# Side-chain edits in a minibinder against HupJ

The target is hydrogenase expression/formation protein HupJ from Hyphomicrobiales.

Target sequence: MSAATIGERLASIYRAIAEGAMRGMPICNPDLEVQAVGFRGHAGHAIGVVVTPWFMNIVLAEVAGGPALPPARLGDVRAVSLPAGRIEVTVGELDGFGRLDAASLFSPMFGFADPAATYQTAAAAMAALFKPDGYDVPPPARDRRALLFGRGSSAP

Starting binder: SVEEKFREYLKELIKDVFEEESLSPEEAVERIKKRFEFIYEIAERSGGKFPVSPKILRKWHNILFV

Backbone model:
């Protein structure tokens, strides 16, 4: 299963969430849609951007037949090395998919006027992360450790 | 269902926080996230007596923030 196929599977799942569980939620920007943008392979994993009406995230996922992501507890923060430098991701999971590690680019999405704007921003983010020169990479939105479940035992 | 009731609670919570006039959209999301993390803590400490299971809470946390 290719990285592009992983992106399409994630988009399909988030589309169902947008039409179901998240339908009508006040945090959703109604002018936006779900997109999977720039999915590619990296270190045997899939990496890309998932756009939804309520967030835009860099995500990492396992590829069938490839290596597992490093073992971790849900909510753990771990560093990932990309050509542009290191980013921090939060370990998560998604029903119907499995393990999904993510870094927030935007939450919420009310600053975006339409899907063309979200696509352009997501594509630019992926291009920047894969440039060997980190000087052009905008600082990622940071989840401060004090704002995550970082207490002694893992959050289940 | 318990999950349907929790979804309606979330919808109202989000609405109330976004209607607070002193908050930016980003501050509103952070407030919701903190409230959610607090609720999750309580559910974990209750040993299964909390009306919403930690599993439902984790599902929604992942939908909203991960």
């Amino acid at each position: 299963m290719s990285a592009a196929t992983i992106g399409e599977r994630l988009a399909s799942i988030y589309r169902a969430i947008a039409e179901g569980a998240m339908r009508g939620m006040p945090i959703c920007n109604p002018d936006l849609e779900v997109q999977a943008v720039g999915f590619r392979g990296h270190a045997g994993h899939a990496i890309g951007v998932v756009v939804t009406p309520w967030f835009m995230n860099i995500v990492l996922a396992e590829v069938a037949g490839g290596p597992a992501l490093p073992p971790a507890r849900l909510g753990d923060v771990r560093a990932v090395s990309l050509p542009a430098g290191r980013i921090e991701v939060t370990v998560g999971e998604l029903d119907g998919f499995g393990r999904l590690d993510a870094a927030s680019l935007f939450s919420p999405m009310f600053g975006f006027a339409d899907p063309a704007a979200t696509y352009q921003t997501a594509a630019a983010a992926m291009a920047a992360l894969f440039k060997p020169d980190g000087y052009d990479v905008p600082p990622p939105a940071r989840d401060r450790r004090a704002l995550l479940f970082g207490r002694g035992s893992s959050a289940p | 269902s318990v999950e349907e009731k929790f979804r309606e609670y979330l919808k109202e919570l989000i609405k109330d926080v976004f209607e607070e006039e002193s908050l930016s959209p980003e501050e509103a999301v952070e407030r919701i996230k903190k409230r959610f993390e607090f609720i999750y803590e309580i559910a974990e400490r209750s040993g299964g007596k909390f009306p919403v299971s930690p599993k439902i809470l984790r599902k929604w946390h992942n939908i909203l923030f991960v």

The structures and binding effects described here, however plausible, are computed predictions and not measurements.

Mutant 1. The predicted affinity class for E41Y is compromised relative to the template, meaning the best design so far, here the starting binder. Neither glutamate nor tyrosine at this position in binder helix 2 makes a lasting contact with the target, so the contacts do not explain the loss. E41 stays.

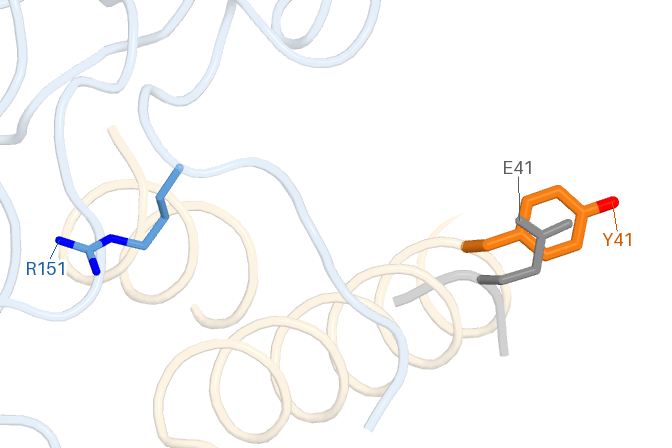
E41Y near target R151, with the old side chain in gray, the new one in orange and the target in blue. The close-ups each come from a single predicted structure, whose polar contacts are dashed; some don't hold up in repeat predictions, and the text doesn't count them.

Mutant 2. For I14M, predicted binding to the target is higher. In binder helix 1, I14 rests against target P26 and I27, and methionine keeps both while adding target M25. Binder F18 also gains target P26, although binder V29 loses target S107 and binder W60 loses target M25. The longer, more flexible side chain probably fits this nonpolar loop more fully. This mutant becomes the template.

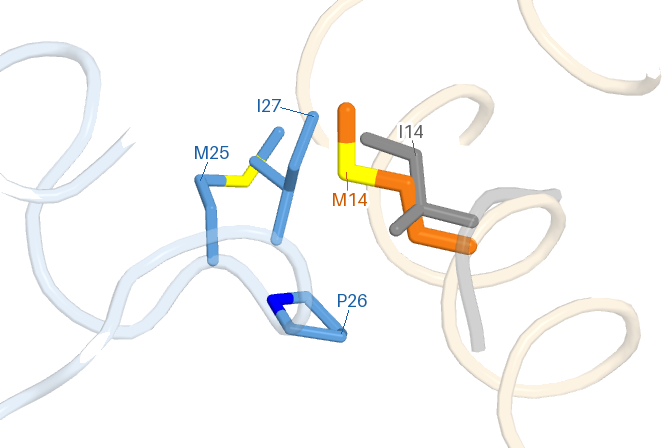
I14M with target M25, P26 and I27.

Mutant 3. Computationally, the binder carrying F18L binds comparably to the template. In helix 1, F18 lies against target P26, I27 and F110. Leucine keeps the first two and gives up F110, which suggests that a smaller hydrophobic side chain can cover enough of this patch. The template retains F18.

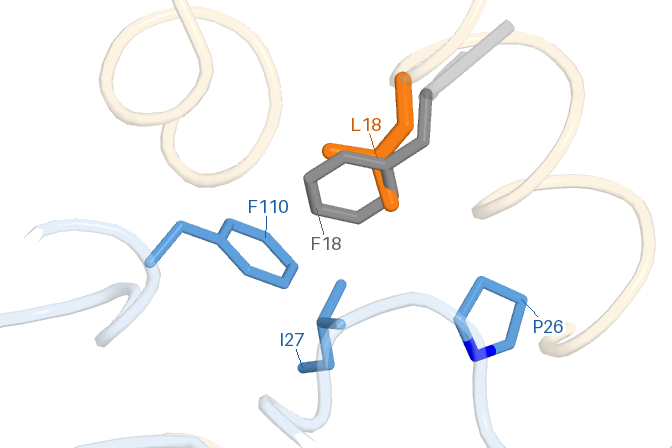
F18L with target P26, I27 and F110.

Mutant 4. Predicted affinity for V29S is severely compromised. From binder helix 2, valine meets both target I27 and P108, whereas serine reaches only P108. Binder P25 also shifts from target P108 to F110. A small polar group is probably a poor substitute for branched hydrocarbon between two nonpolar residues, and V29 is kept.

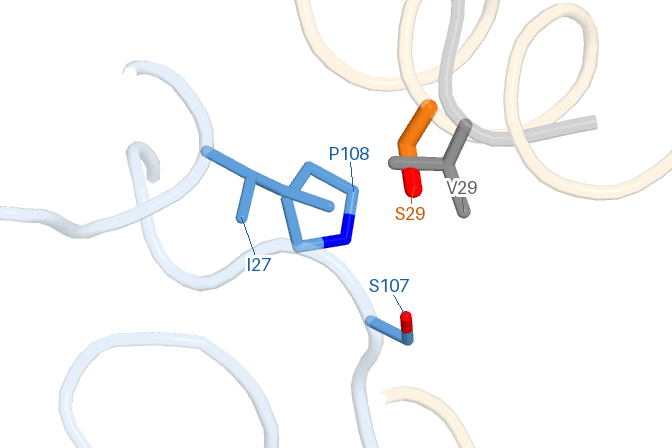
V29S with target I27, S107 and P108.

Mutant 5. For L64H, modelled binding is much lower. L64, in binder helix 3, sits against target M22. The mutant cannot be placed on the target with confidence, so its contacts are unknown. A polar imidazole ring may suit the methionine less well than leucine does. The edit is dropped.

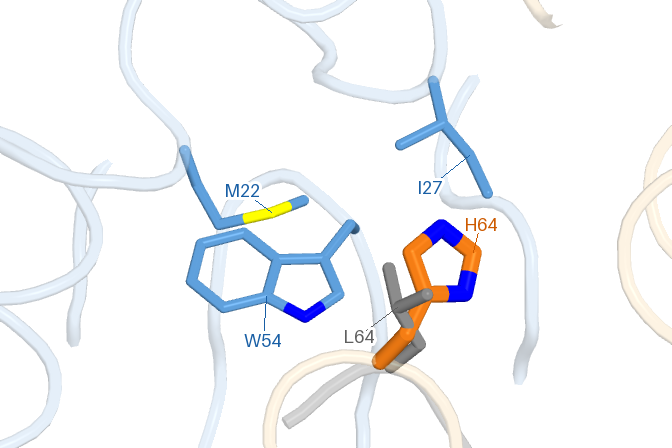
L64H with target M22, I27 and W54.

Mutant 6. The binder carrying R7V is computed to bind about as well as the template. In helix 1, R7 hydrogen-bonds to the backbone of target A21 and R23 and leans on target A21 and M25. Valine only grazes the latter pair. The hydrogen bonds may add little net benefit over bonds to water, or new contacts elsewhere, such as binder V66 with target T90, may compensate. R7 remains.

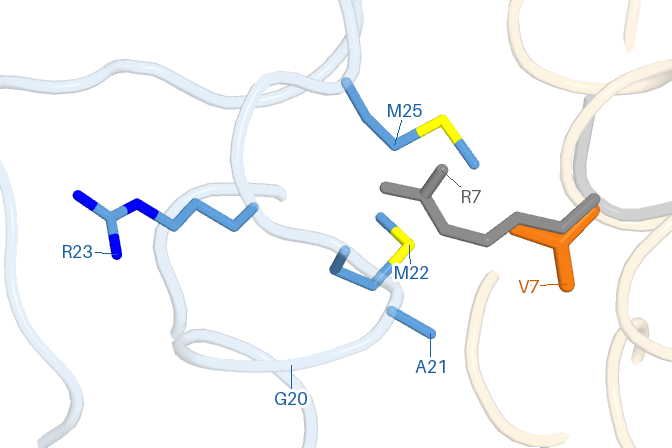
R7V with target G20, A21, M22, R23 and M25.

Mutant 7. The predicted affinity class for F18R is sharply compromised. Arginine still lies against target P26 and F110 and adds a hydrogen bond to the P26 backbone, but it loses the contact that phenylalanine makes with target I27. The cost of bringing a charge into a hydrophobic patch likely outweighs the new bond. F18 stays.

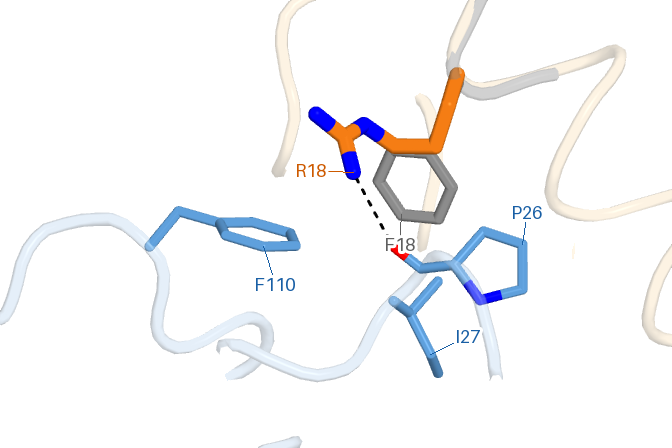
F18R with target P26, I27 and F110.

Mutant 8. For L10Y, predicted binding is far lower. L10, in binder helix 1, just brushes target M25, and tyrosine has no persistent target contact. So small a contact change hardly explains the loss, though the larger ring might disturb the binder's own packing. The template keeps L10.

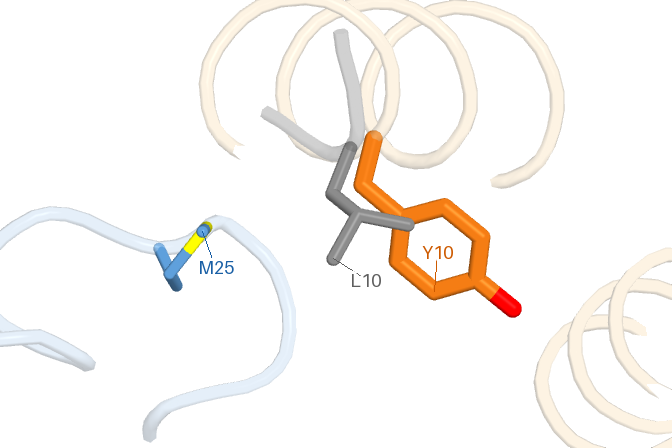
L10Y with target M25.

Mutant 9. Computationally, the binder carrying K15R binds on a par with the template. Lysine and arginine at this helix 1 position both skim target P26, so the charge and the marginal contact are preserved. The edit is not carried forward.

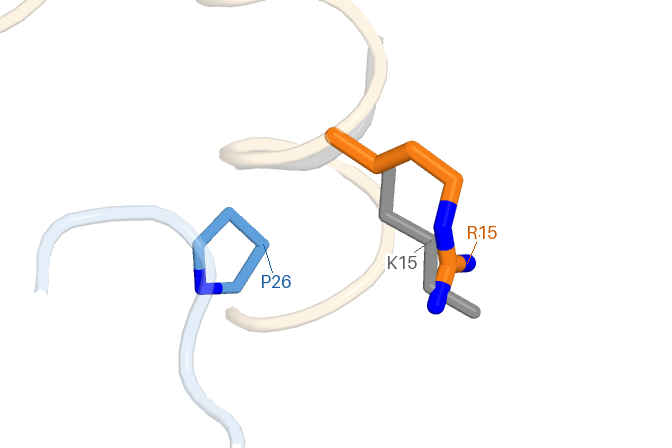
K15R with target P26.

Mutant 10. Expected affinity for K34R is unaltered. This position in binder helix 2 stays positively charged and has no stable target contact before or after, consistent with a neutral exchange. K34 is retained.

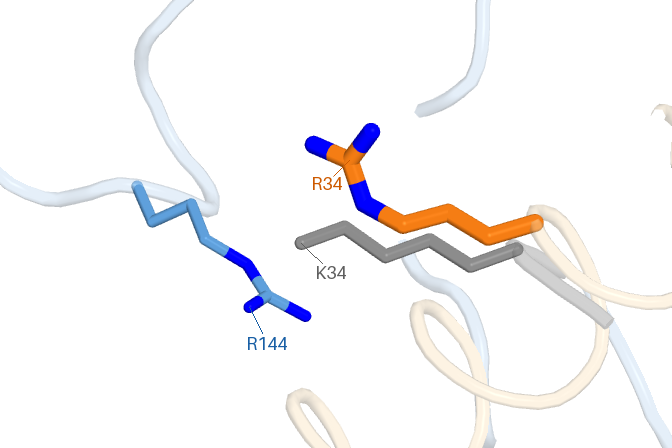
K34R with target R144.

Mutant 11. For F38E, predicted binding to the target is higher. Neither residue at this helix 2 position engages the target steadily. Elsewhere, binder N62 stops packing against target E93 but keeps its hydrogen bond there. These contacts do not account for the gain, which might be an indirect effect of the added negative charge or of glutamate's liking for helices. This mutant, I14M+F38E, becomes the template.

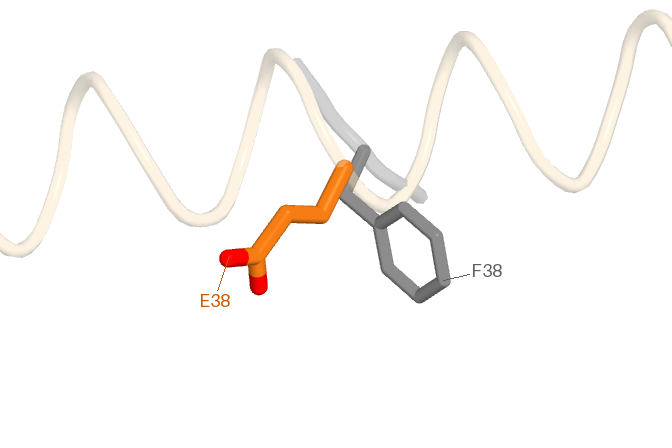
F38E, with no target residue close enough to be drawn.

Mutant 12. The binder carrying V66I is predicted to bind comparably to the template. Its last residue, just beyond helix 3, hydrogen-bonds through its backbone to target N57 with either side chain. Isoleucine's extra carbon brings a contact with target T90, apparently of little value. V66 stays.

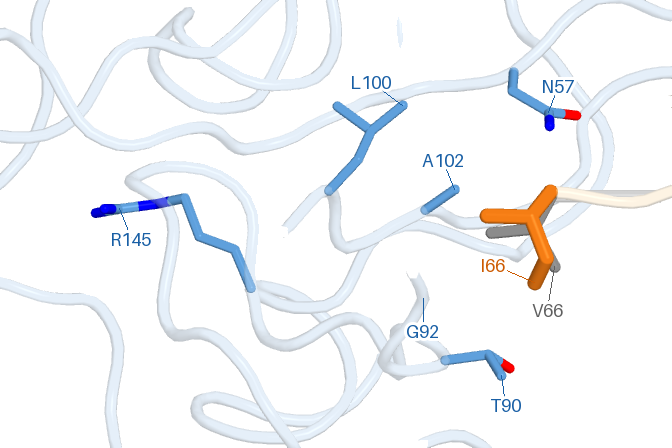
V66I with target N57, T90, G92, L100, A102 and R145.

Mutant 13. The computed affinity class for E44K is unaltered. The edit reverses a charge in binder helix 2, but neither side chain holds a contact with the target, which probably explains the tolerance. The template keeps E44.

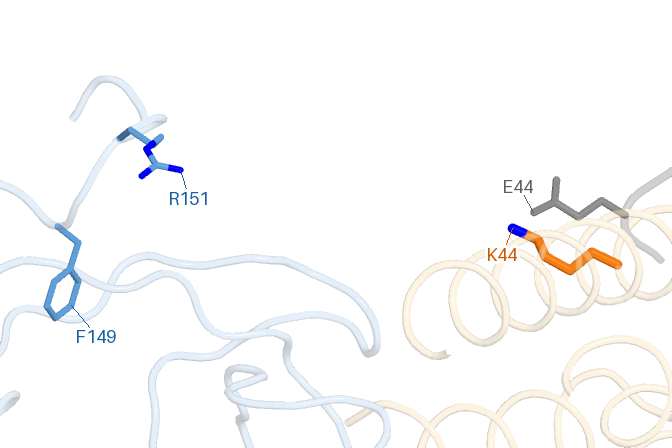
E44K with target F149 and R151.

Mutant 14. For I63F, modelled binding is steady. In binder helix 3, I63 nestles against target I17, M22 and W54, and its backbone hydrogen-bonds to W54. Phenylalanine keeps that bond and the I17 and M22 contacts, while trading packing against W54 for target A21. Binder L64 also reaches target I27, and the backbone of binder F65 bonds to target N57. The two arrangements seem roughly equivalent, and I63 is kept.

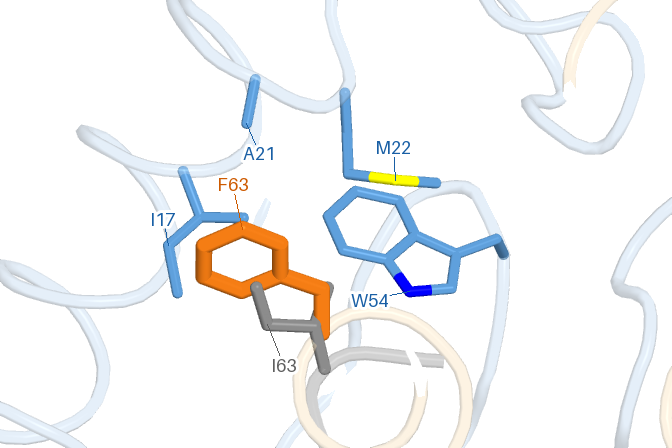
I63F with target I17, A21, M22 and W54.

Mutant 15. Predicted affinity for F18D is greatly compromised. The contacts with target P26, I27 and F110 all disappear, and aspartate instead meets target F149 in an altered pose. Binder E26 also loses target P108. As with arginine, the hydrophobic patch appears to reject a charged side chain. The edit is discarded.

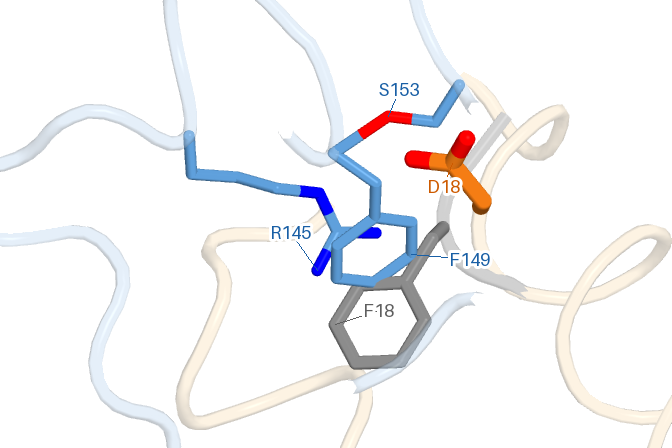
F18D with target R145, F149 and S153, with the old binder laid onto the new pose.

Mutant 16. For E26D, predicted binding holds steady. In binder helix 2, E26 rests on target P108, while the shorter aspartate only glances off target S107 and P108. The charge is preserved, and the closer packing seems to contribute little. E26 remains.

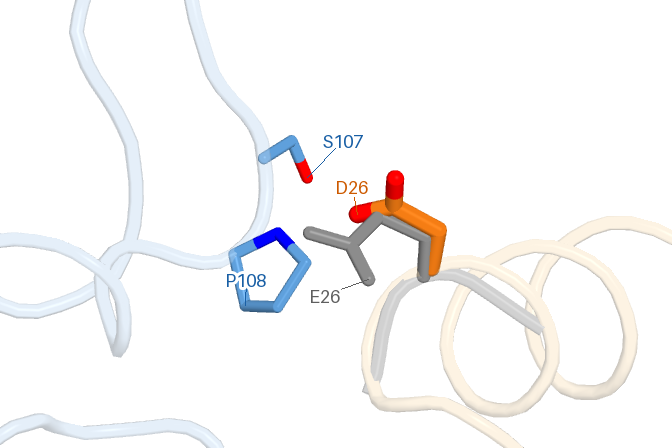
E26D with target S107 and P108.

Mutant 17. Computationally, the binder carrying F18Y binds unfavorably compared with the template. Tyrosine retains target I27 and F110 but loses target P26. Its hydroxyl probably adds unwelcome polarity or shifts the ring. Taken with the tolerated leucine and the costly charged residues, this suggests that hydrophobicity matters more here than aromaticity. F18 stays.

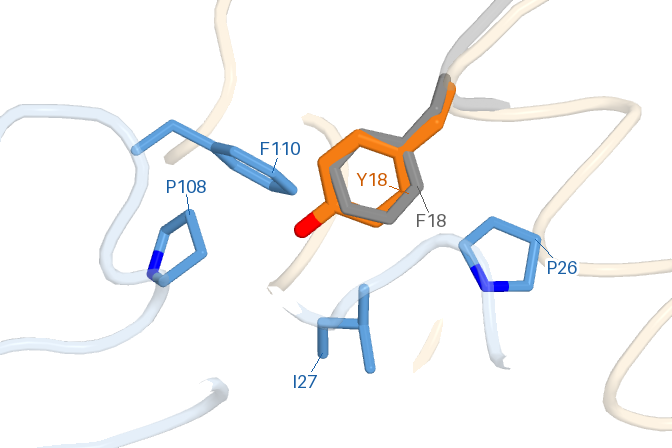
F18Y with target P26, I27, P108 and F110.

Mutant 18. The predicted affinity class for I63M is unaltered. Methionine keeps target I17 and the backbone hydrogen bond to target W54, and packs against target A21 in place of M22 and W54. As with I63F, binder L64 gains target I27 and binder F65 bonds to target N57, perhaps offsetting the losses. The template retains I63.

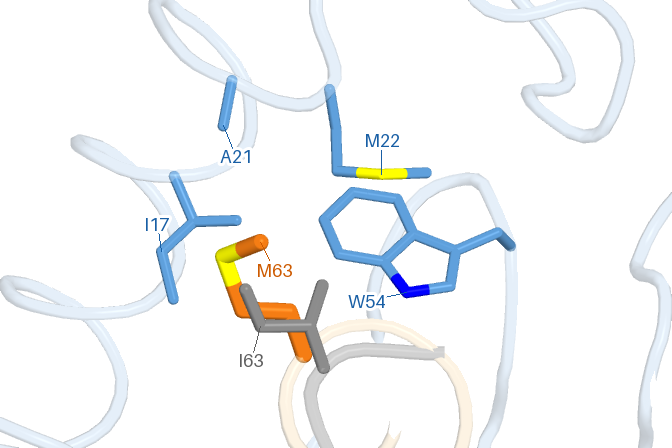
I63M with target I17, A21, M22 and W54.

The best design overall is I14M+F38E. It is predicted to bind far better than the starting binder, and its interface is modelled with confidence.

Final binder: SVEEKFREYLKELMKDVFEEESLSPEEAVERIKKRFEEIYEIAERSGGKFPVSPKILRKWHNILFV

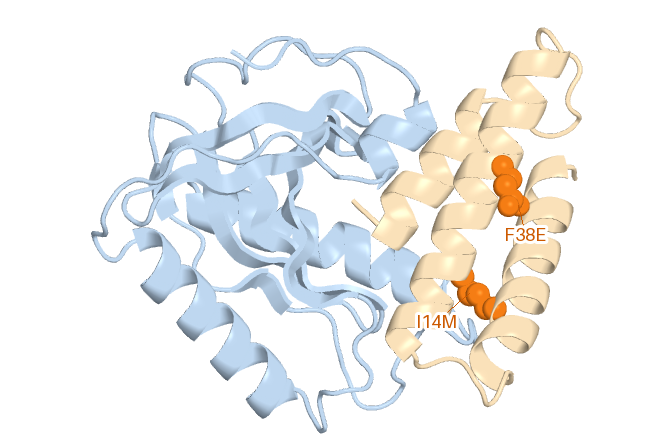
The whole final complex, with the target in pale blue, the binder in pale orange and the side chains changed by I14M+F38E as orange spheres.

The predictions favor a binder that covers HupJ's nonpolar loop residues M25, P26, I27, P108 and F110 with hydrophobic side chains. On the binder, that means methionine over isoleucine at 14, phenylalanine or leucine at 18, and valine at 29. Against target I17, M22 and W54, they favor leucine at binder position 64 and accept isoleucine, phenylalanine or methionine at 63. Hydrogen bonds involving backbone atoms link binder positions 62, 63 and 66 to target E93, W54 and N57, while those made by binder R7 appear dispensable.

The binder edits to avoid, by these predictions, put polarity into the hydrophobic contacts: either charge at 18, serine at 29, histidine at 64 and, less severely, tyrosine at 18. Positions with little or no target contact also matter, since the predictions favor glutamate over phenylalanine at 38 and disfavor tyrosine at 41 and especially at 10.